The target was a colicin D immunity protein domain-containing protein from Sporomusaceae, possibly a single domain of it. Its site was a largely helical surface, rich in acidic side chains, with an exposed hydrophobic patch.

Target sequence: MTAAAEKLKAICLDFLNQKIDLFDYLEAFAETYAEVEDALNDEEYEVFDQISEDNGMAIFADAEYDADFALSEEELREQVAQHLAALG

Starting minibinder, 91 residues: MTPEEKFNKLSAEFEEAVAALKKAKDVDSKYENIKAAYVDGAKMLLTVLKDDRPEVSQEDINDLADVFAEIMEIHKIHKKKYRAKKAKEAQ

Predicted structure:
Amino acid sequence: MTAAAEKLKAICLDFLNQKIDLFDYLEAFAETYAEVEDALNDEEYEVFDQISEDNGMAIFADAEYDADFALSEEELREQVAQHLAALG
Amino acid sequence: MTPEEKFNKLSAEFEEAVAALKKAKDVDSKYENIKAAYVDGAKMLLTVLKDDRPEVSQEDINDLADVFAEIMEIHKIHKKKYRAKKAKEAQ
């Protein structure tokens, strides 16, 4: 696993283990993903790209922007865990 | 700083990032500006949503979310192009 993927996975695990809250997770993931996405291999990229899309849906749900893209915090945790399992 | 002042400051920073994105002609520069706009937009929305009830209307939030949704789509398209370009250059 690349160092880029290790950084992103650590952020996701902190969220799954409730060491950081939803807003801190979403901000940290966005900053780190933009920084390291170019260094991900293709398998890692596909996983974290999907997590990035799920994170966006959670932001839009919290903003009450579009009810058709609602993804609750608990649903986001489930999706993140599922995608990380695909990495391994 | 008041919630309105926070919103105006963050909105201006996001608009600057979006403007830089639209002016960039080079694929590498355009991609870097897309990433900056993505981060700035996410931070703006998260700050407004995380802080208590700022005097920011739902319509203001929707307007910024519209632009952020556009940036997310642009980011998705251009990161694939950028990765393909860099993989080719590394061969």

The binder met this surface with helices 2 and 3. Every statement about binding came from a prediction, and structures and outcomes alike were computed rather than measured. Each round made swaps in the working design, the best binder up to that point. Residues belong to the binder unless marked as the target's.

## Round 1: A42→K, A69→V

Benchmarked against the working design, the A42→K, A69→V variant ranked far lower for predicted binding. On helix 2, A42 had only grazed target A30, whereas lysine hydrogen-bonded to target S52 and lay against target I59. On helix 3, valine kept alanine's contact with target F60 and added target Y65 and F69. Elsewhere, Y31 lost its hold on target D38. The larger side chains may have shifted the binder, and their extra contacts did not improve it.

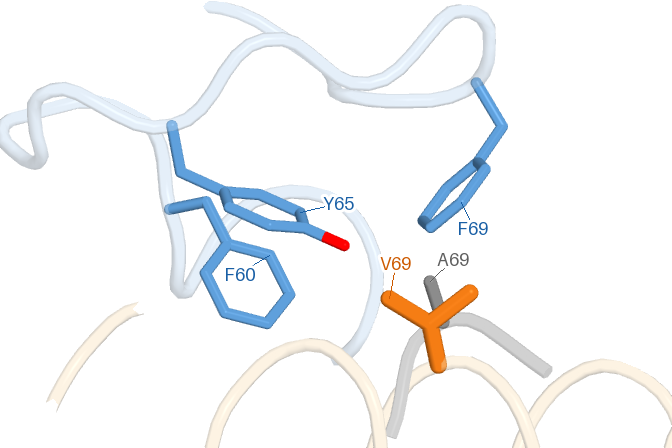
A69→V near target F60, Y65 and F69, with the old binder laid onto the new pose, the old side chain gray, the new orange and the target's residues blue. Here and below, any dashes link polar atoms that lie close in one sampled model; the description keeps to bonds found in a majority of the models.

## Round 2: Y38→W, L46→N

Y38→W with L46→N versus the working design: a large predicted advantage to the working design. Y38 had hydrogen-bonded to target S52, and L46, also on helix 2, had nestled among target F23, L26, E27 and I59. The variant could not be placed reliably. Losing the tyrosine hydroxyl or putting a polar amide in a greasy patch could each explain this.

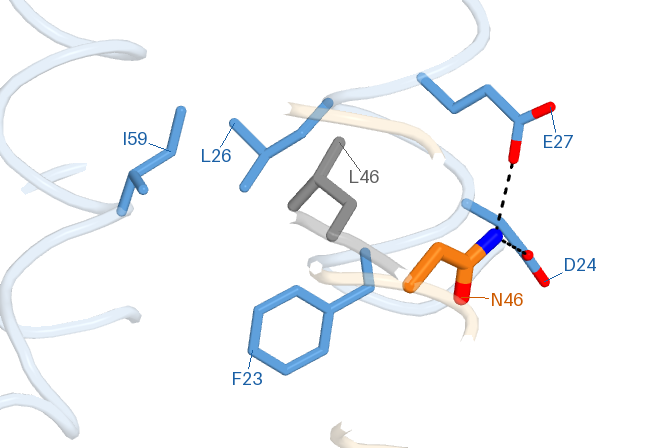
L46→N among target F23, D24, L26, E27 and I59.

## Round 3: V39→T, K79→R

Owing to V39→T and K79→R, the modelled complex weakened. On helix 2, threonine gave up valine's packing against target E31. On helix 3, arginine kept the salt bridge to target D49 but lost lysine's hydrogen bond to target Y33 and contact with target E37. Y31 also let go of target D38. Even swaps that preserved size or charge apparently disturbed the fit.

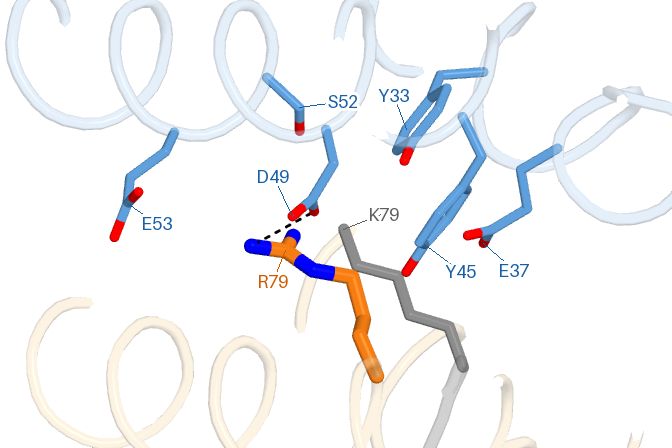
K79→R with target Y33, E37, Y45, D49, S52 and E53.

## Round 4: K80→E, R83→I

According to the model, K80→E with R83→I likely diminished binding greatly. On helix 3, K80 had merely brushed target Y45, but R83 had formed a salt bridge with target D42 and hydrogen bonds to the backbone of target E37, L40 and N41. No dependable complex emerged. Isoleucine could supply none of those bonds, and glutamate may have added repulsion.

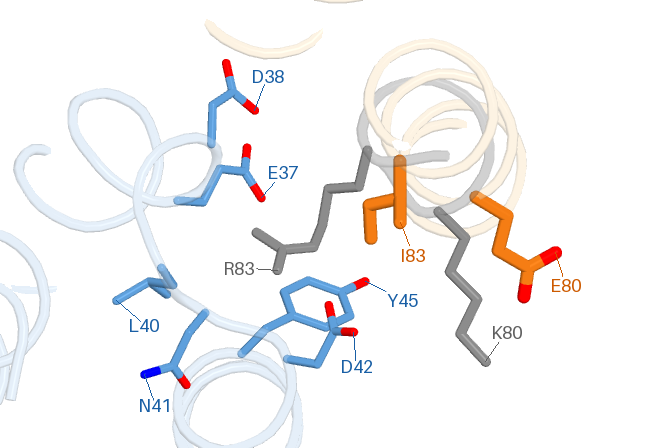
R83→I and K80→E laid onto the earlier pose, with target E37, D38, L40, N41, D42 and Y45.

## Round 5: V39→I, R83→Y

Against the working design, the V39→I, R83→Y variant ranked far lower for computed binding. Its position on the target was uncertain. Isoleucine added bulk where valine had met target E31, while tyrosine removed the charge that had paired with target D42. Either could have contributed.

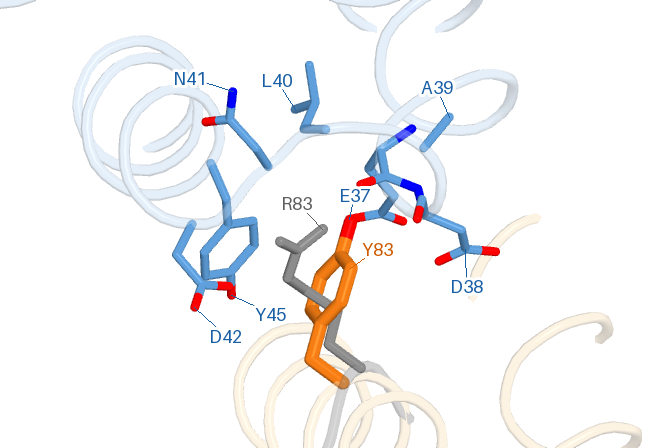
R83→Y laid onto the earlier pose, beside target E37 through D42 and Y45.

## Round 6: Y38→H, L46→N, D66→P, H75→N

Y38→H, L46→N, D66→P and H75→N versus the working design: the prediction heavily favored the working design. Y38, D66 and H75 had hydrogen-bonded to target S52, Y65 and E37, respectively, and L46 had supplied hydrophobic packing. No trustworthy arrangement was found. Besides disturbing these contacts, the swaps may have distorted helix 3, since proline lacks the backbone hydrogen a helix needs.

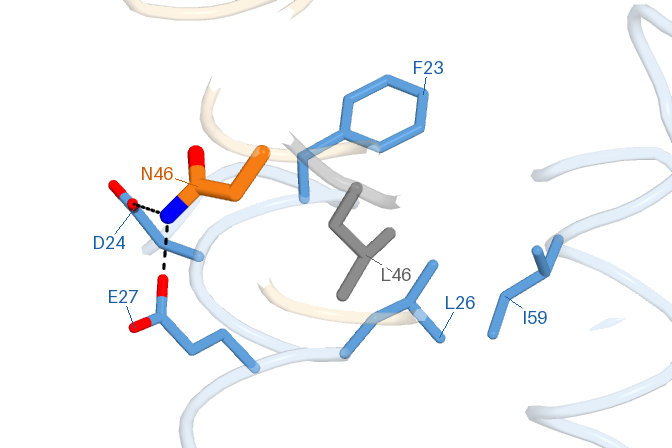
L46→N beside target F23, D24, L26, E27 and I59.

## Round 7: Y31→F, R83→Y

With Y31→F and R83→Y, the predicted complex weakened. On helix 2, phenylalanine touched target E37 but lacked the hydroxyl for hydrogen bonds to target E37 and D38. Y83 retained a bond to the backbone of target E37 and packing against target Y45, but lost arginine's other backbone bonds and its salt bridge. Packing seemed a poor substitute for polar bonds here.

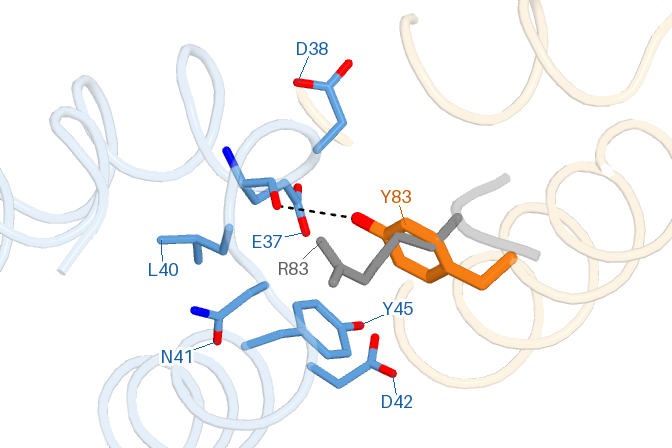
R83→Y with target E37, D38, L40, N41, D42 and Y45.

## Round 8: K35→D, L45→W, L46→F, K50→Y

The model suggested that K35→D, L45→W, L46→F and K50→Y sharply diminished binding. These helix 2 lysines had paired with target D38 and D24, and both leucines had rested on target I59. The variant found no convincing placement. Plausibly, the aromatic rings crowded the interface while aspartate turned an attraction into a repulsion.

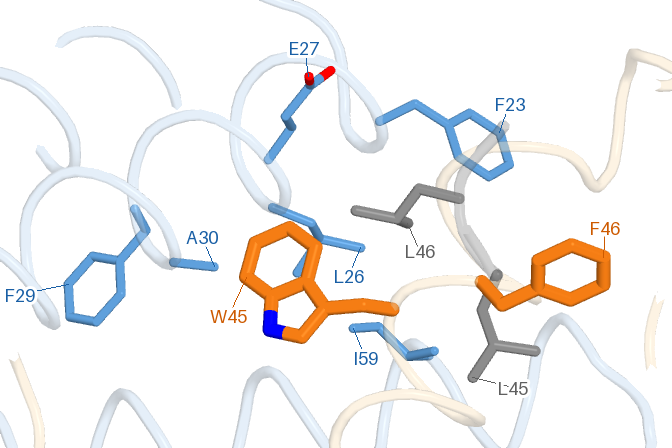
L46→F and L45→W laid onto the earlier pose, with target F23, L26, E27, F29, A30 and I59.

## Round 9: L46→K, K50→L

Compared with the working design, the L46→K, K50→L variant ranked far lower for predicted binding. Its new contacts could not be established. The exchange preserved composition, but put a charge where leucine had met hydrophobic side chains and removed the partner of target D24. Where a positive charge sat evidently mattered.

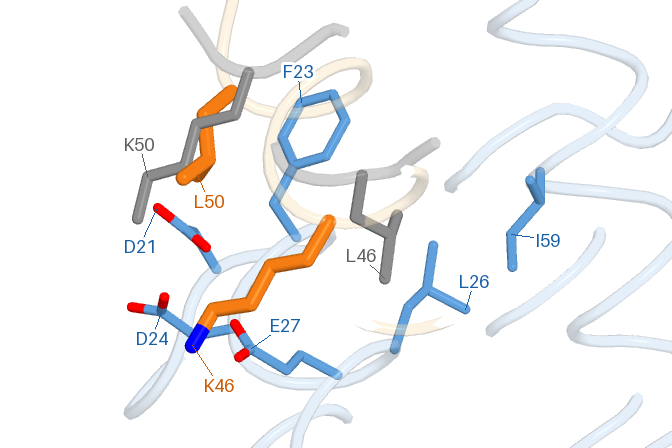
L46→K and K50→L laid onto the earlier pose, with target D21, F23, D24, L26, E27 and I59.

## Round 10: K43→Q, K50→E

K43→Q with K50→E versus the working design: predicted advantage to the working design. On helix 2, glutamine replaced a salt bridge to target E31 with a hydrogen bond. K50 had engaged target F23 and D24, whereas glutamate made no lasting contact. Shedding positive charge opposite these acids probably cost attraction.

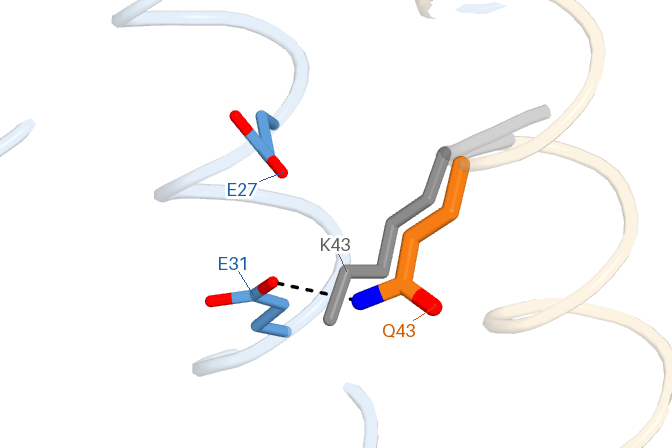
K43→Q beside target E27 and E31.

## Round 11: L45→Y, Q58→L, N62→D, K80→R

Owing to L45→Y, Q58→L, N62→D and K80→R, the modelled complex weakened severely. L45 had touched target I59, Q58 had hydrogen-bonded to the backbone of target A63, N62 had met target Y65, and K80 had scarcely reached the target. The new geometry was unresolved. Losing glutamine's bond and adding an acid were possible causes, but no swap could be singled out.

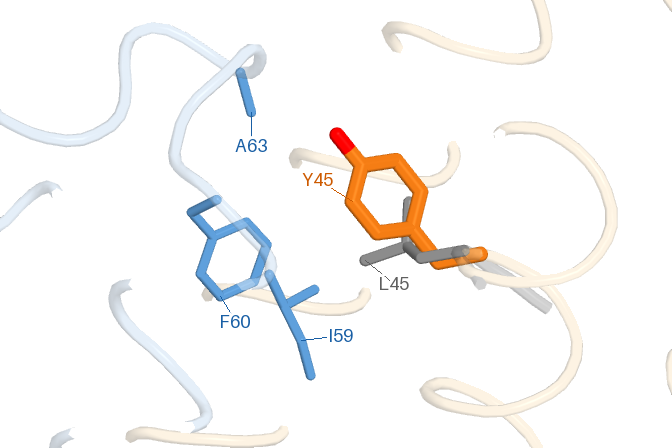
L45→Y near target I59, F60 and A63.

## Round 12: V27→A, D40→L, P54→E, M72→R

From what the model said, V27→A, D40→L, P54→E and M72→R likely enhanced binding greatly. On helix 3, M72 had lain against target G56 and F60. Arginine still reached target F60 and added a salt bridge and a backbone hydrogen bond to target E53. Its hydrocarbon stem and charged tip appeared to suit this border between greasy and acidic surface.

Elsewhere, K43 gained a salt bridge to target E27 and R53 engaged target D62, although Y38, L46 and L49 each lost some packing. Positions 27, 40 and 54 on helix 2 had no persistent target contact before or after. R72 was thus the most visible explanation, though the swap was not tested alone. All four swaps entered the working design.

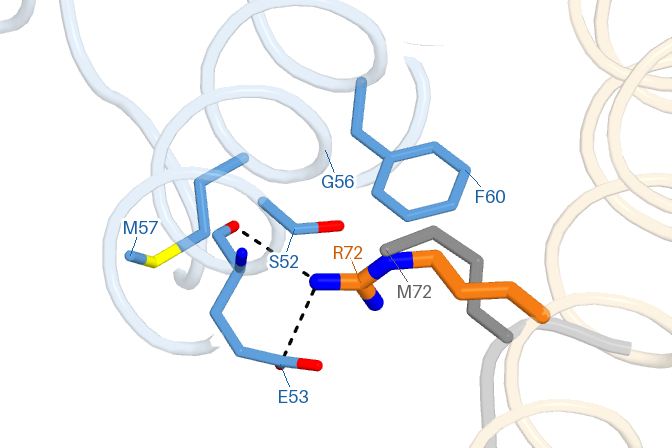
M72→R with target S52, E53, G56, M57 and F60.

## Round 13: K6→R, Q58→K, A65→L, K76→L

Benchmarked against the new working design, the K6→R, Q58→K, A65→L, K76→L variant ranked far lower for expected binding. R6 on helix 1 gained a salt bridge to target E27, K58 kept the backbone bond to target A63, and L65 added packing there. However, L76 lost lysine's salt bridge to target E53, and Y31 and K35 parted from target D38. Those losses may have outweighed the gains.

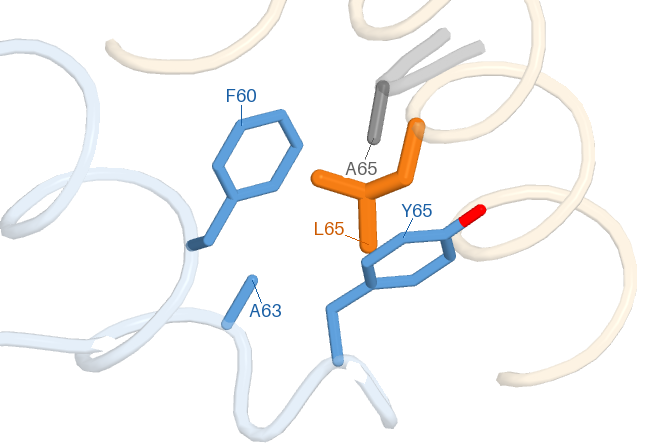
A65→L against target F60, A63 and Y65.

## Round 14: F68→L, R72→N

F68→L with R72→N versus the working design: a wide computed advantage to the working design. On helix 3, leucine kept contact with target F60 but not target I59, and asparagine held none of arginine's contacts. The salt bridges to target E27 and D62 also vanished. Both replacements were probably too short, a reading consistent with a role for R72 but not proof of it.

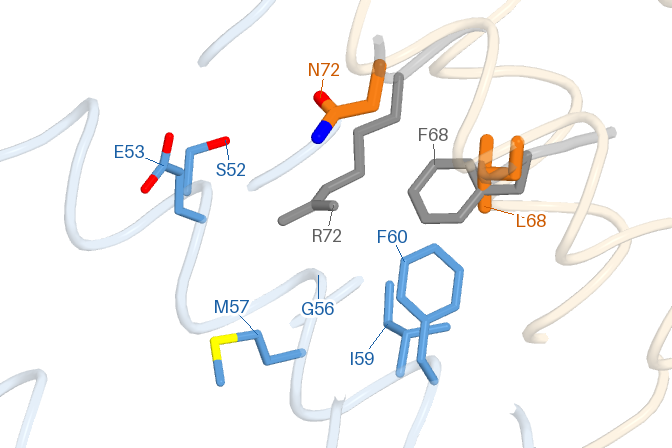
R72→N and F68→L with target S52, E53, G56, M57, I59 and F60.

## Round 15: L46→M, R53→Q, A65→V, A69→L

With L46→M, R53→Q, A65→V and A69→L, the predicted complex became much weaker. Methionine traded target E27 for target F23, and glutamine lost arginine's bonds to target D62. V65 kept alanine's partners and L69 added target Y65, but F68 left target F60 and K43 lost its bridge to target E27. Lost charge pairs and crowding along helix 3 were both plausible causes.

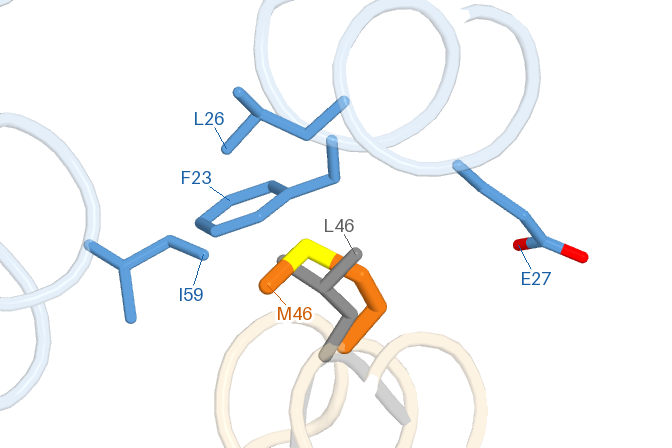
L46→M among target F23, L26, E27 and I59.

## Round 16: E4→A, D60→N

By the model's account, E4→A with D60→N likely enhanced binding. Neither position, on helices 1 and 3 respectively, made a stable target contact before or after, so contacts did not explain the gain. Removing two negative charges may have eased long-range repulsion from the acidic target. Both swaps were carried forward.

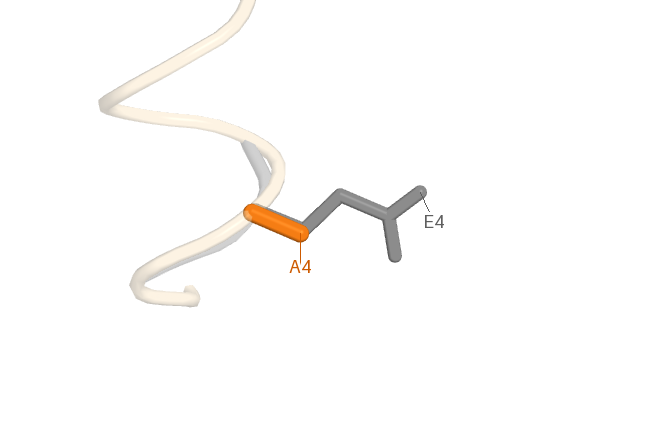
E4→A, with no target residue close enough to draw.

## Round 17: K23→A, H78→E

Set against the working design, the K23→A, H78→E variant ranked about equally for predicted binding. Neither position 23 on helix 1 nor position 78 on helix 3 consistently touched the target in either version. The variant was more negative, so net charge alone seemed an incomplete guide. The swaps were not kept.

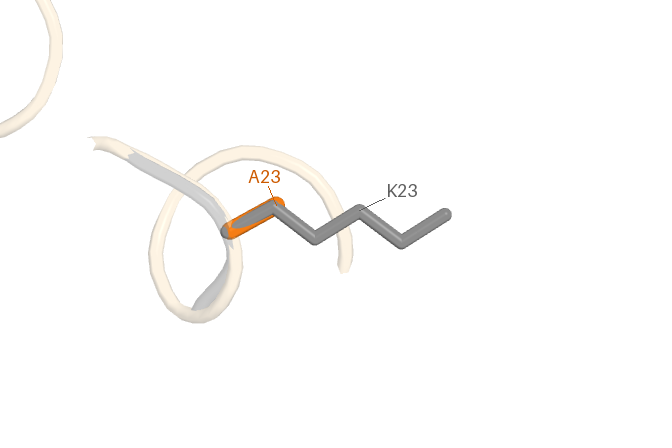
K23→A, with no target residue near enough to show.

## The final design and what the target wanted

The best design came from round 16 and carried E4→A, V27→A, D40→L, P54→E, D60→N and M72→R. It ranked far above the start for predicted binding, with a confidently modelled interface.

Final sequence: MTPAEKFNKLSAEFEEAVAALKKAKDADSKYENIKAAYVLGAKMLLTVLKDDREEVSQENINDLADVFAEIREIHKIHKKKYRAKKAKEAQ

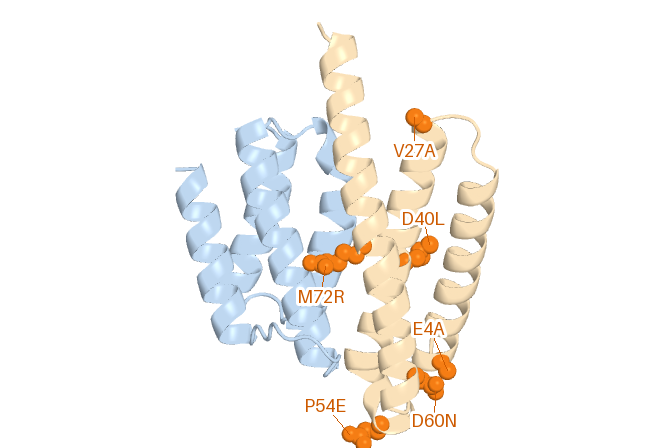
The whole final complex, with the target pale blue, the binder pale orange and side chains that differ from the start as orange spheres.

The predictions favored a hydrophobic center bordered by long, positive side chains. L45, L46, L49 and F68 covered target L26, I59, F60 and A63, with small alanines at 65 and 69 against target F60. Salt bridges joined K35 to target D38, K43 to target E27 and E31, K50 to target D24, R53 to target D62, R72 and K76 to target E53, and R83 to target D42. Y31 and H75 hydrogen-bonded to target E37, and Y38 to target S52. Removing acids away from the interface also appeared helpful.

Because swaps always came in groups, preferences at single positions remained inferences. Within that limit, the predictions favored keeping leucine at 46, arginine at 72 and 83, and the hydrogen-bonding tyrosines. They went against variants that enlarged the alanines at 42, 65 or 69, put aromatic rings at 45 or 46, or neutralized or reversed the charges facing the target's acids.